# Side-chain choices in a minibinder for a spirochete cofactor biosynthesis domain

The target is a protein from Spirochaetota annotated as containing a dinitrogenase iron-molybdenum cofactor biosynthesis domain.

Target sequence: MRIAVIAASEKRSERLTRCAQALSRQFSVEGHVSDFFTTTDSRFSTYDYLVVCSEPSGAGSAMGKKLGVQLSQGGNLVGKRSMAILVKSGLLPRKALANMMKILEKEGMVVTMAELVANEAESAAAAREAPLIRG

The site comprises a small-residue loop from Gly58 to Ser61, a loop from Lys88 to Leu92, the helical Pro93, Arg94 and Lys95, and Leu116 on a strand.

Starting binder, 92 residues: SLLAVRVLTDILGPEIAKDLLNDEDIDITVTRKGDIYVIRVTGLDEEEDREYFIEDFVELVNSRPKYRAIGVEEDIENGEPVIRIEVLILNQ

Folding the sequences together gives this model.
Amino acid sequence: MRIAVIAASEKRSERLTRCAQALSRQFSVEGHVSDFFTTTDSRFSTYDYLVVCSEPSGAGSAMGKKLGVQLSQGGNLVGKRSMAILVKSGLLPRKALANMMKILEKEGMVVTMAELVANEAESAAAAREAPLIRG
Amino acid sequence: SLLAVRVLTDILGPEIAKDLLNDEDIDITVTRKGDIYVIRVTGLDEEEDREYFIEDFVELVNSRPKYRAIGVEEDIENGEPVIRIEVLILNQ
């Protein structure tokens, strides 16, 4: 499959980048074409599956505005199958993940899996469990 | 309230206090009983959400030399889960 792994957050984050790269590498190890993005790309809609990686904008549940803007510029994402990955931070990580899912769904995406990850190992594990399905 | 702003800012620092007090998914209020602040939190309907919040909030409180988390109570008020965290003021 062709998979886009997108690291998007309000602030530049090495931890987010490392976790997203670990996901992308794991998909490649499993025989997929996995491309990694840190910025908007109009070609997101051309991928078979999107993995959106983010983190809360602060210590609460808020995700910030950049994630939705970046996805809206990725072509028509209605019906696009996706995974939501939130790098665990702050005091409300589950609320933040729920808010992240709402952002993806507002773009019309189908969130097939949503998970909190703390590190690169958990990120690779999430990639192994991805419901990429009948492709 | 003004008490919640002052107390949470002193306990957590201005950035974390602002993020929590402005959060759209939870409500935090503070009352004082003698040398104890009672931090009341609502909006965390799932047990795991409450577990994450309690663990990290207590750790933040206990990282401050002036404060100590001394109790955590969970209750249901009007069908809504409520957390109460008791914070002792350690001033000598």

The binder's helix 2 and following loop meet the target's small-residue loop, while helix 3 lies along target Leu91 through Arg94. All structures and binding outcomes here are computed predictions, with no assay behind them. Each step is made on the current lead, the best design so far, and compared with it.

## Helix 3 and the surroundings of target Leu91

Step 1, D19P+F53N, is predicted to weaken binding greatly. Originally, Asp19 hydrogen-bonds to the backbone of target Ala59, and Phe53 packs against target Leu91 and Leu92. The variant cannot be placed reliably. Proline may disrupt helix 2, and asparagine is a poor partner for leucines.

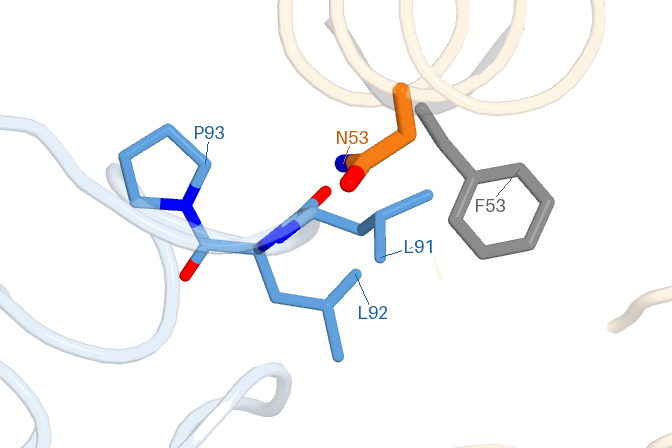
F53N overlaid on the earlier pose near target Leu91, Leu92 and Pro93, with the old side chain gray, the new one orange and target residues blue. In every panel, a dashed line is a polar contact in that particular model; the text follows the consensus of the predictions, so the two can differ.

With E48F+F57W in step 2, predicted affinity is much lower. Glu48 can no longer form its salt bridge to target Arg94, and the ring that touched target Leu91 grows bulkier. Again no dependable pose emerges, so the cause is uncertain.

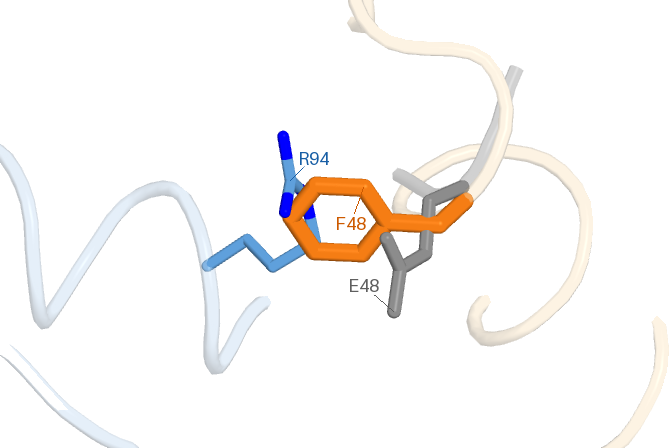
E48F overlaid on the earlier pose beside target Arg94.

Step 3, I16G+D56Q, is predicted to boost binding and becomes the current lead. Both positions loosen their contacts, 16 with target Ala59 and 56 with target Leu91, while binder Tyr52 trades packing on target Arg94 for Leu91. Removing a charge beside that leucine may help, but the contacts offer no clear explanation.

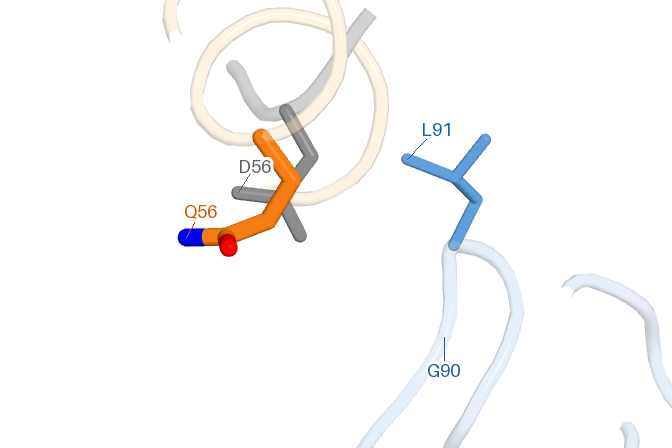
D56Q beside target Gly90 and Leu91.

G43A+E48H, step 4, leaves predicted affinity about the same and is not kept. Position 43 only grazes target Lys95 either way. His48 still lies against target Arg94 but gives up the salt bridge, which suggests that this charge pair is dispensable.

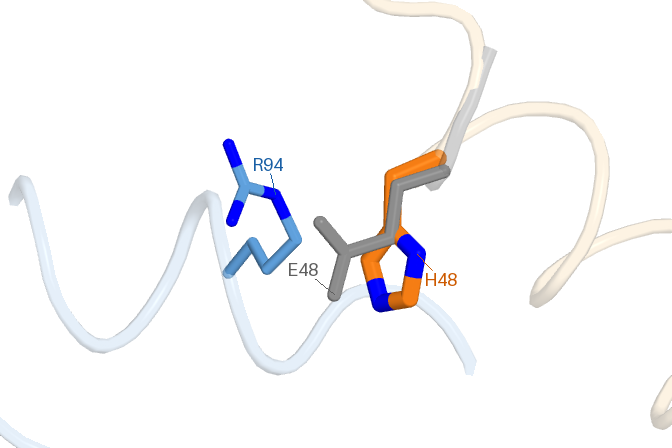
E48H next to target Arg94.

In step 5, L20F+F57Q is far inferior by the score. Phe20 extends its packing from target Leu91 to Leu92, but Gln57 scarcely reaches Leu91, which Phe57 covered. Binder Asp19 and Asp25 also lose hydrogen bonds to target Ala59 and Ser61. Lost hydrophobic cover or crowding by the new ring could be responsible.

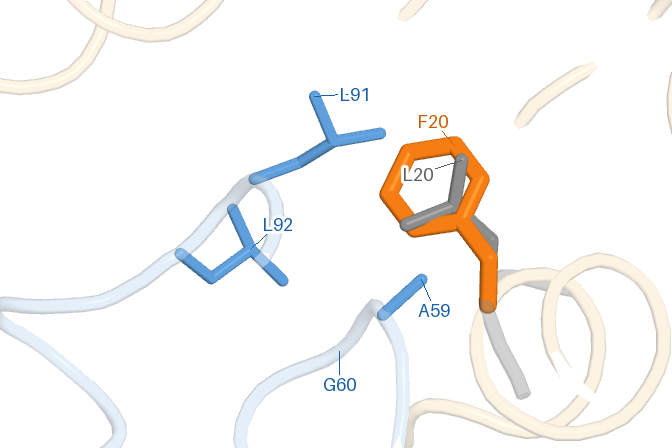
L20F among target Ala59, Gly60, Leu91 and Leu92.

## The binder's loop and the Leu92 to Arg94 stretch

Step 6, I26A+Y52L, is predicted to diminish binding. Ala26 hardly reaches target Leu92, where Ile26 packed. Leu52 keeps target Pro93 and picks up Arg94, but lets go of Leu91. Thinner cover on both leucines seems to outweigh a new salt bridge from binder Asp25 to target Lys95.

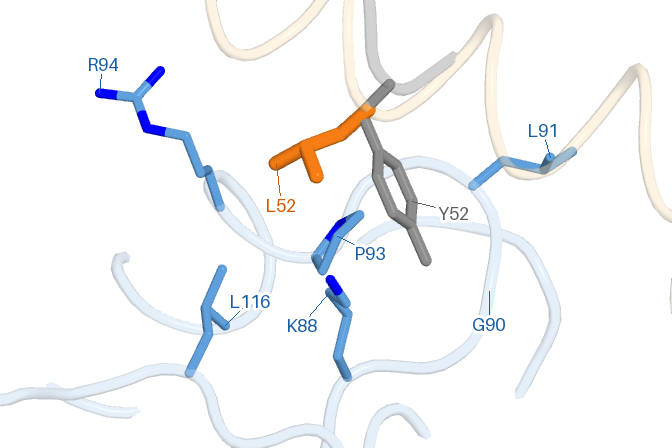
Y52L near target Leu91, Pro93 and Arg94.

Predicted affinity is also lower for step 7, I26V+Q56D. Valine still contacts target Leu92, and the restored Asp56 only brushes target Gly90 and Leu91. Binder Tyr52 switches from target Leu91 back to Arg94, reversing the change in step 3. This hints that position 56 influences where the tyrosine sits.

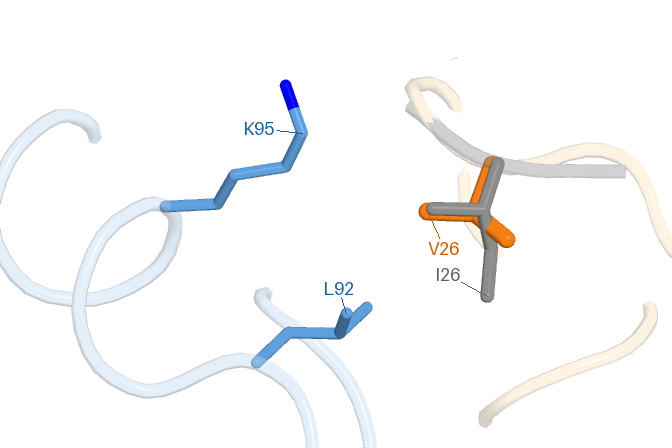
I26V beside target Leu92 and Lys95.

D23E+E48W in step 8 is predicted to strengthen binding, and both mutations are carried forward. Glu23 retains the hydrogen bonds to the backbone and side chain of target Ser61, while its extra methylene allows packing on Gly60, Ser61 and Leu92. Trp48 exchanges the salt bridge for broad contact with target Pro93, Arg94 and Leu116. Either gain could matter.

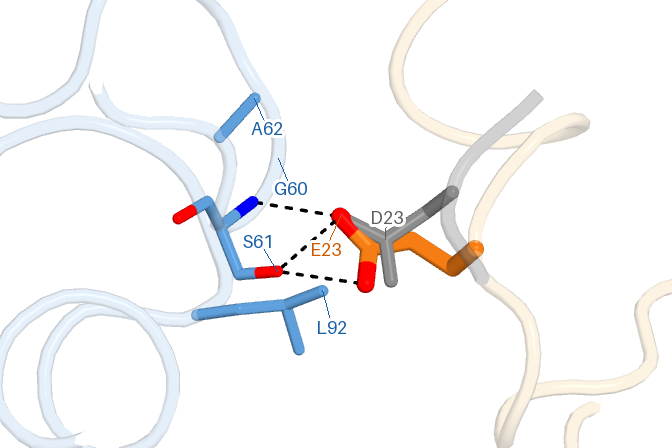
D23E with target Gly60, Ser61, Ala62 and Leu92.

## The target's small-residue loop and its neighbors

Step 9, D19T+F53W, has much lower predicted affinity. Thr19 loses the backbone hydrogen bond to target Ala59. Trp53 gains one to target Leu91 but leaves Leu92. The pose shifts, separating binder Glu23 from its bonds to target Ser61 and binder Leu20 from target Leu91, so new contacts apparently cannot replace the established ones.

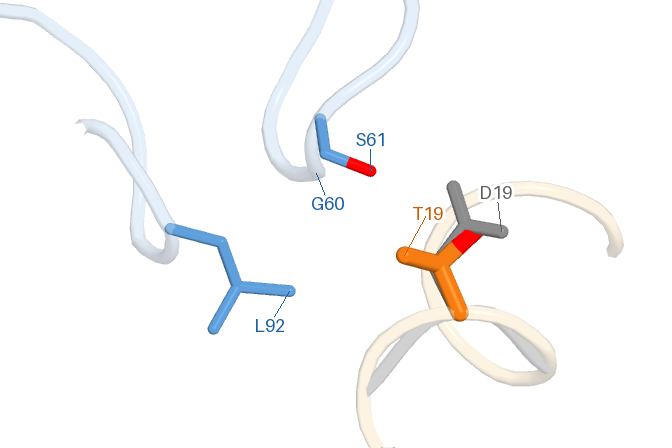
D19T near target Gly60, Ser61 and Leu92, with the old binder overlaid on the new pose.

D19E+E23F, step 10, is predicted to weaken binding sharply. Glu19 extends its backbone hydrogen bonding from target Ala59 to Gly60 and Ala62. Phe23 touches target Ser61, Leu92 and Lys95, but its ring cannot supply the Ser61 hydrogen bonds. Their loss, along with binder Leu20's packing on target Leu91, may explain the drop.

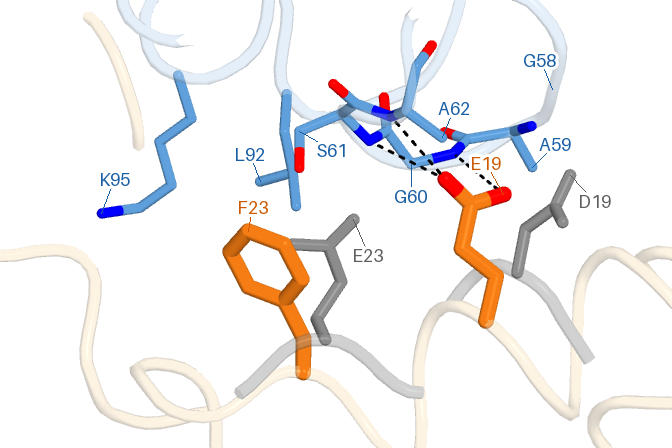
E23F and D19E near target Ala59, Gly60, Ser61, Leu92 and Lys95.

Step 11 brings E23R+Y52N, which is far inferior by the score. The binder adopts a different pose. Arg23 abandons target Ser61 for the backbone of Gly90 and Leu91, and Asn52 bonds to target Ser89, whereas the tyrosine covered Leu91 and Pro93. Removing a hydrogen-bond acceptor and an aromatic ring together probably undermines the original fit.

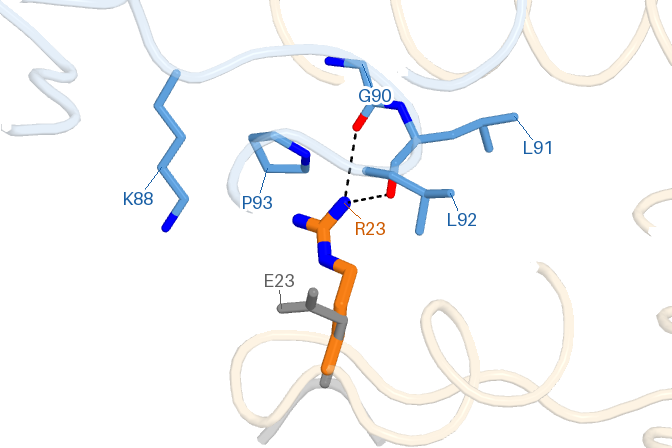
E23R near target Gly90, Leu91 and Pro93, with the old binder overlaid on the new pose.

## Target Arg94 and the two leucines

For W48M+D49Y in step 12, predicted affinity is far lower. Met48 keeps only target Arg94, losing the tryptophan's reach to Pro93 and Leu116. Tyr49 also touches Arg94 but cannot reproduce Asp49's salt bridge. The arginine now has neither of its original acidic partners, which may be costly.

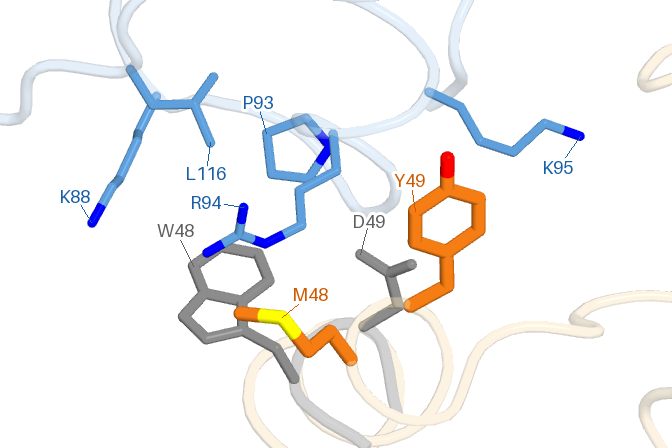
W48M and D49Y near target Pro93, Arg94 and Leu116.

Step 13, L20Q+D49Y, is predicted to diminish binding greatly. It removes the same salt bridge and makes a hydrophobic partner of target Leu91 polar. With no trustworthy pose, new contacts cannot be described. D49Y is common to both steps, though it is never tested alone.

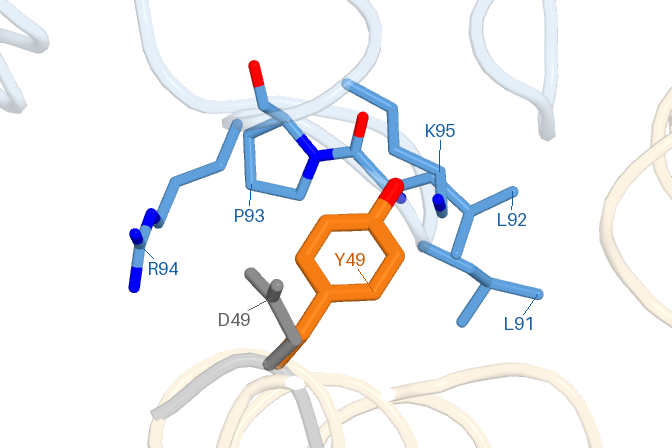
D49Y overlaid on the earlier pose near target Pro93, Arg94 and Lys95.

E23D+F57W is inferior by the score in step 14. Asp23 preserves the hydrogen bonds to target Ser61 but loses glutamate's packing on Gly60, Ser61 and Leu92. Trp57 contacts target Leu91 as phenylalanine did. The result fits a benefit from the longer acid, although the larger ring may carry its own cost.

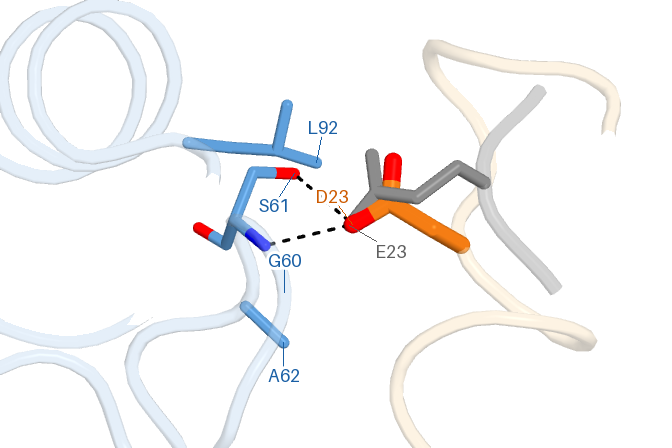
E23D with target Gly60, Ser61, Ala62 and Leu92.

## The binder's loops and helix 2 around Leu91 and Leu92

Step 15, L44F+E46K, is predicted to weaken binding. Phe44 packs against target Leu92, which Leu44 only skimmed, while Lys46 loses Glu46's faint contact with target Arg94. The contacts do not account for the decline, though added positive charge may be unwelcome near target Arg94 and Lys95.

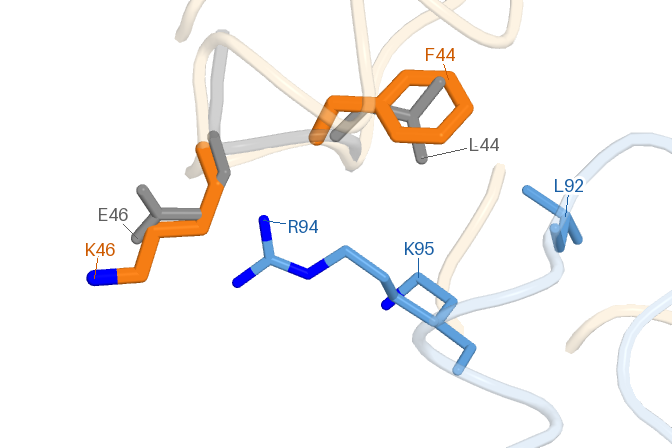
L44F and E46K near target Leu92, Arg94 and Lys95.

With F53H+L60H, step 16, predicted affinity is much lower. Phe53 had covered both target leucines, and binder Leu60 lightly touched target Leu91. The variant has no reliable pose. As in step 1, a more polar residue at 53 plausibly suits this greasy patch poorly.

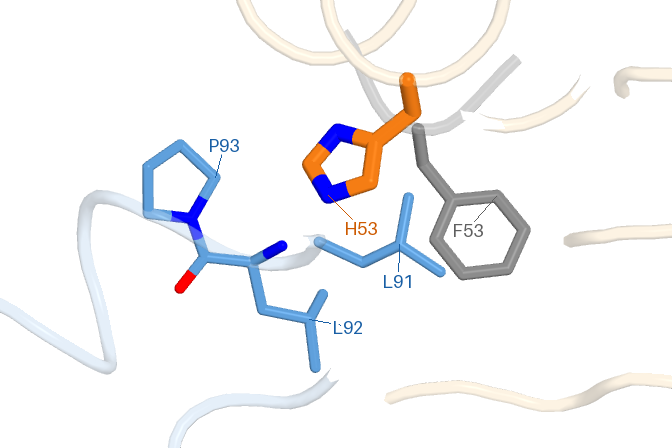
F53H beside target Leu91, Leu92 and Pro93.

N22D+I26F in step 17 is predicted to boost binding and becomes the current lead. Position 22 has no lasting target contact before or after. Ile26 had come to barely reach target Leu92 and Lys95, whereas Phe26 packs on Leu92. Binder Leu44 and Leu60 also settle against target Leu92 and Leu91, respectively. Fuller hydrophobic cover is a likely explanation, but Asp22 could contribute through its charge.

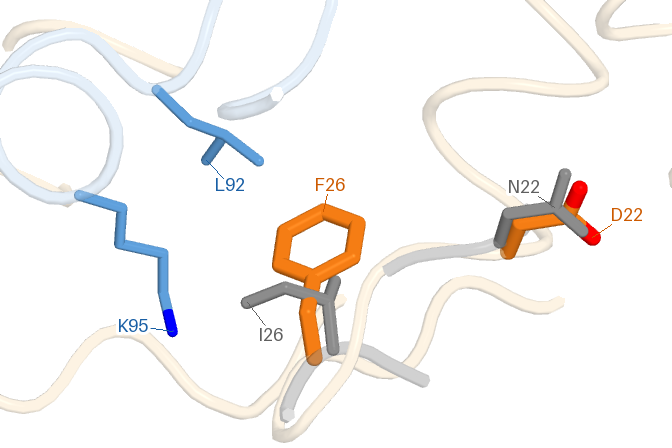
I26F and N22D near target Leu92 and Lys95.

Step 18, D19Q+F57A, has lower predicted affinity. Gln19 keeps the backbone hydrogen bond to target Ala59, adds one to Gly60, and moves its packing from Ala59 to Gly58. Ala57 hardly touches target Leu91. Losing the ring there may outweigh the added hydrogen bond.

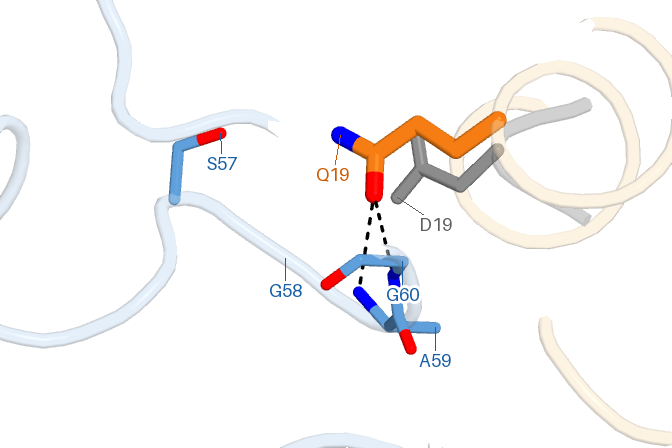
D19Q along target Ser57, Gly58, Ala59 and Gly60.

## The resulting interface

The best design overall comes from step 17 and carries I16G+N22D+D23E+I26F+E48W+D56Q. Its predicted affinity is much higher than the starting binder's, and its interface is modelled with confidence.

Final binder: SLLAVRVLTDILGPEGAKDLLDEEDFDITVTRKGDIYVIRVTGLDEEWDREYFIEQFVELVNSRPKYRAIGVEEDIENGEPVIRIEVLILNQ

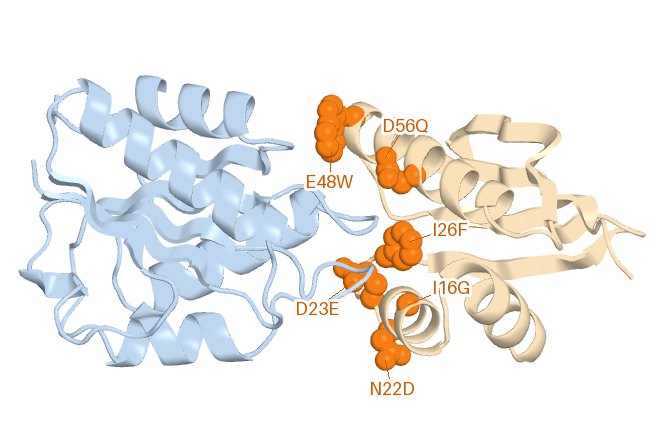
The whole final complex, with the target pale blue, the binder pale orange and side chains that differ from the start as orange spheres.

The predictions favor a hydrophobic cradle around the target's two loop leucines. Binder Leu12, Leu20, Tyr52, Phe53, Phe57 and Leu60 surround target Leu91, while Phe26, Leu44 and the side chain of Glu23 cover target Leu92. A broad aromatic, tryptophan at binder position 48, spans target Lys88, Pro93, Arg94 and Leu116.

Around that core, they favor acids of suitable length: binder Asp19 for the backbone of target Ala59, Glu23 for target Ser61, and Asp49 for the salt bridge to target Arg94. Neutral Gln56 and small Gly16 accompany a predicted gain despite little contact.

The changes to avoid, by these predictions, are polar or small replacements in the cradle, loss of the acid at 23 or 49, and added positive charge near target Arg94. Bulk is not automatically useful, since variants with larger rings at 20, 44, 53 and 57 all score worse. Because every step pairs two mutations, these preferences remain inferences about the individual positions.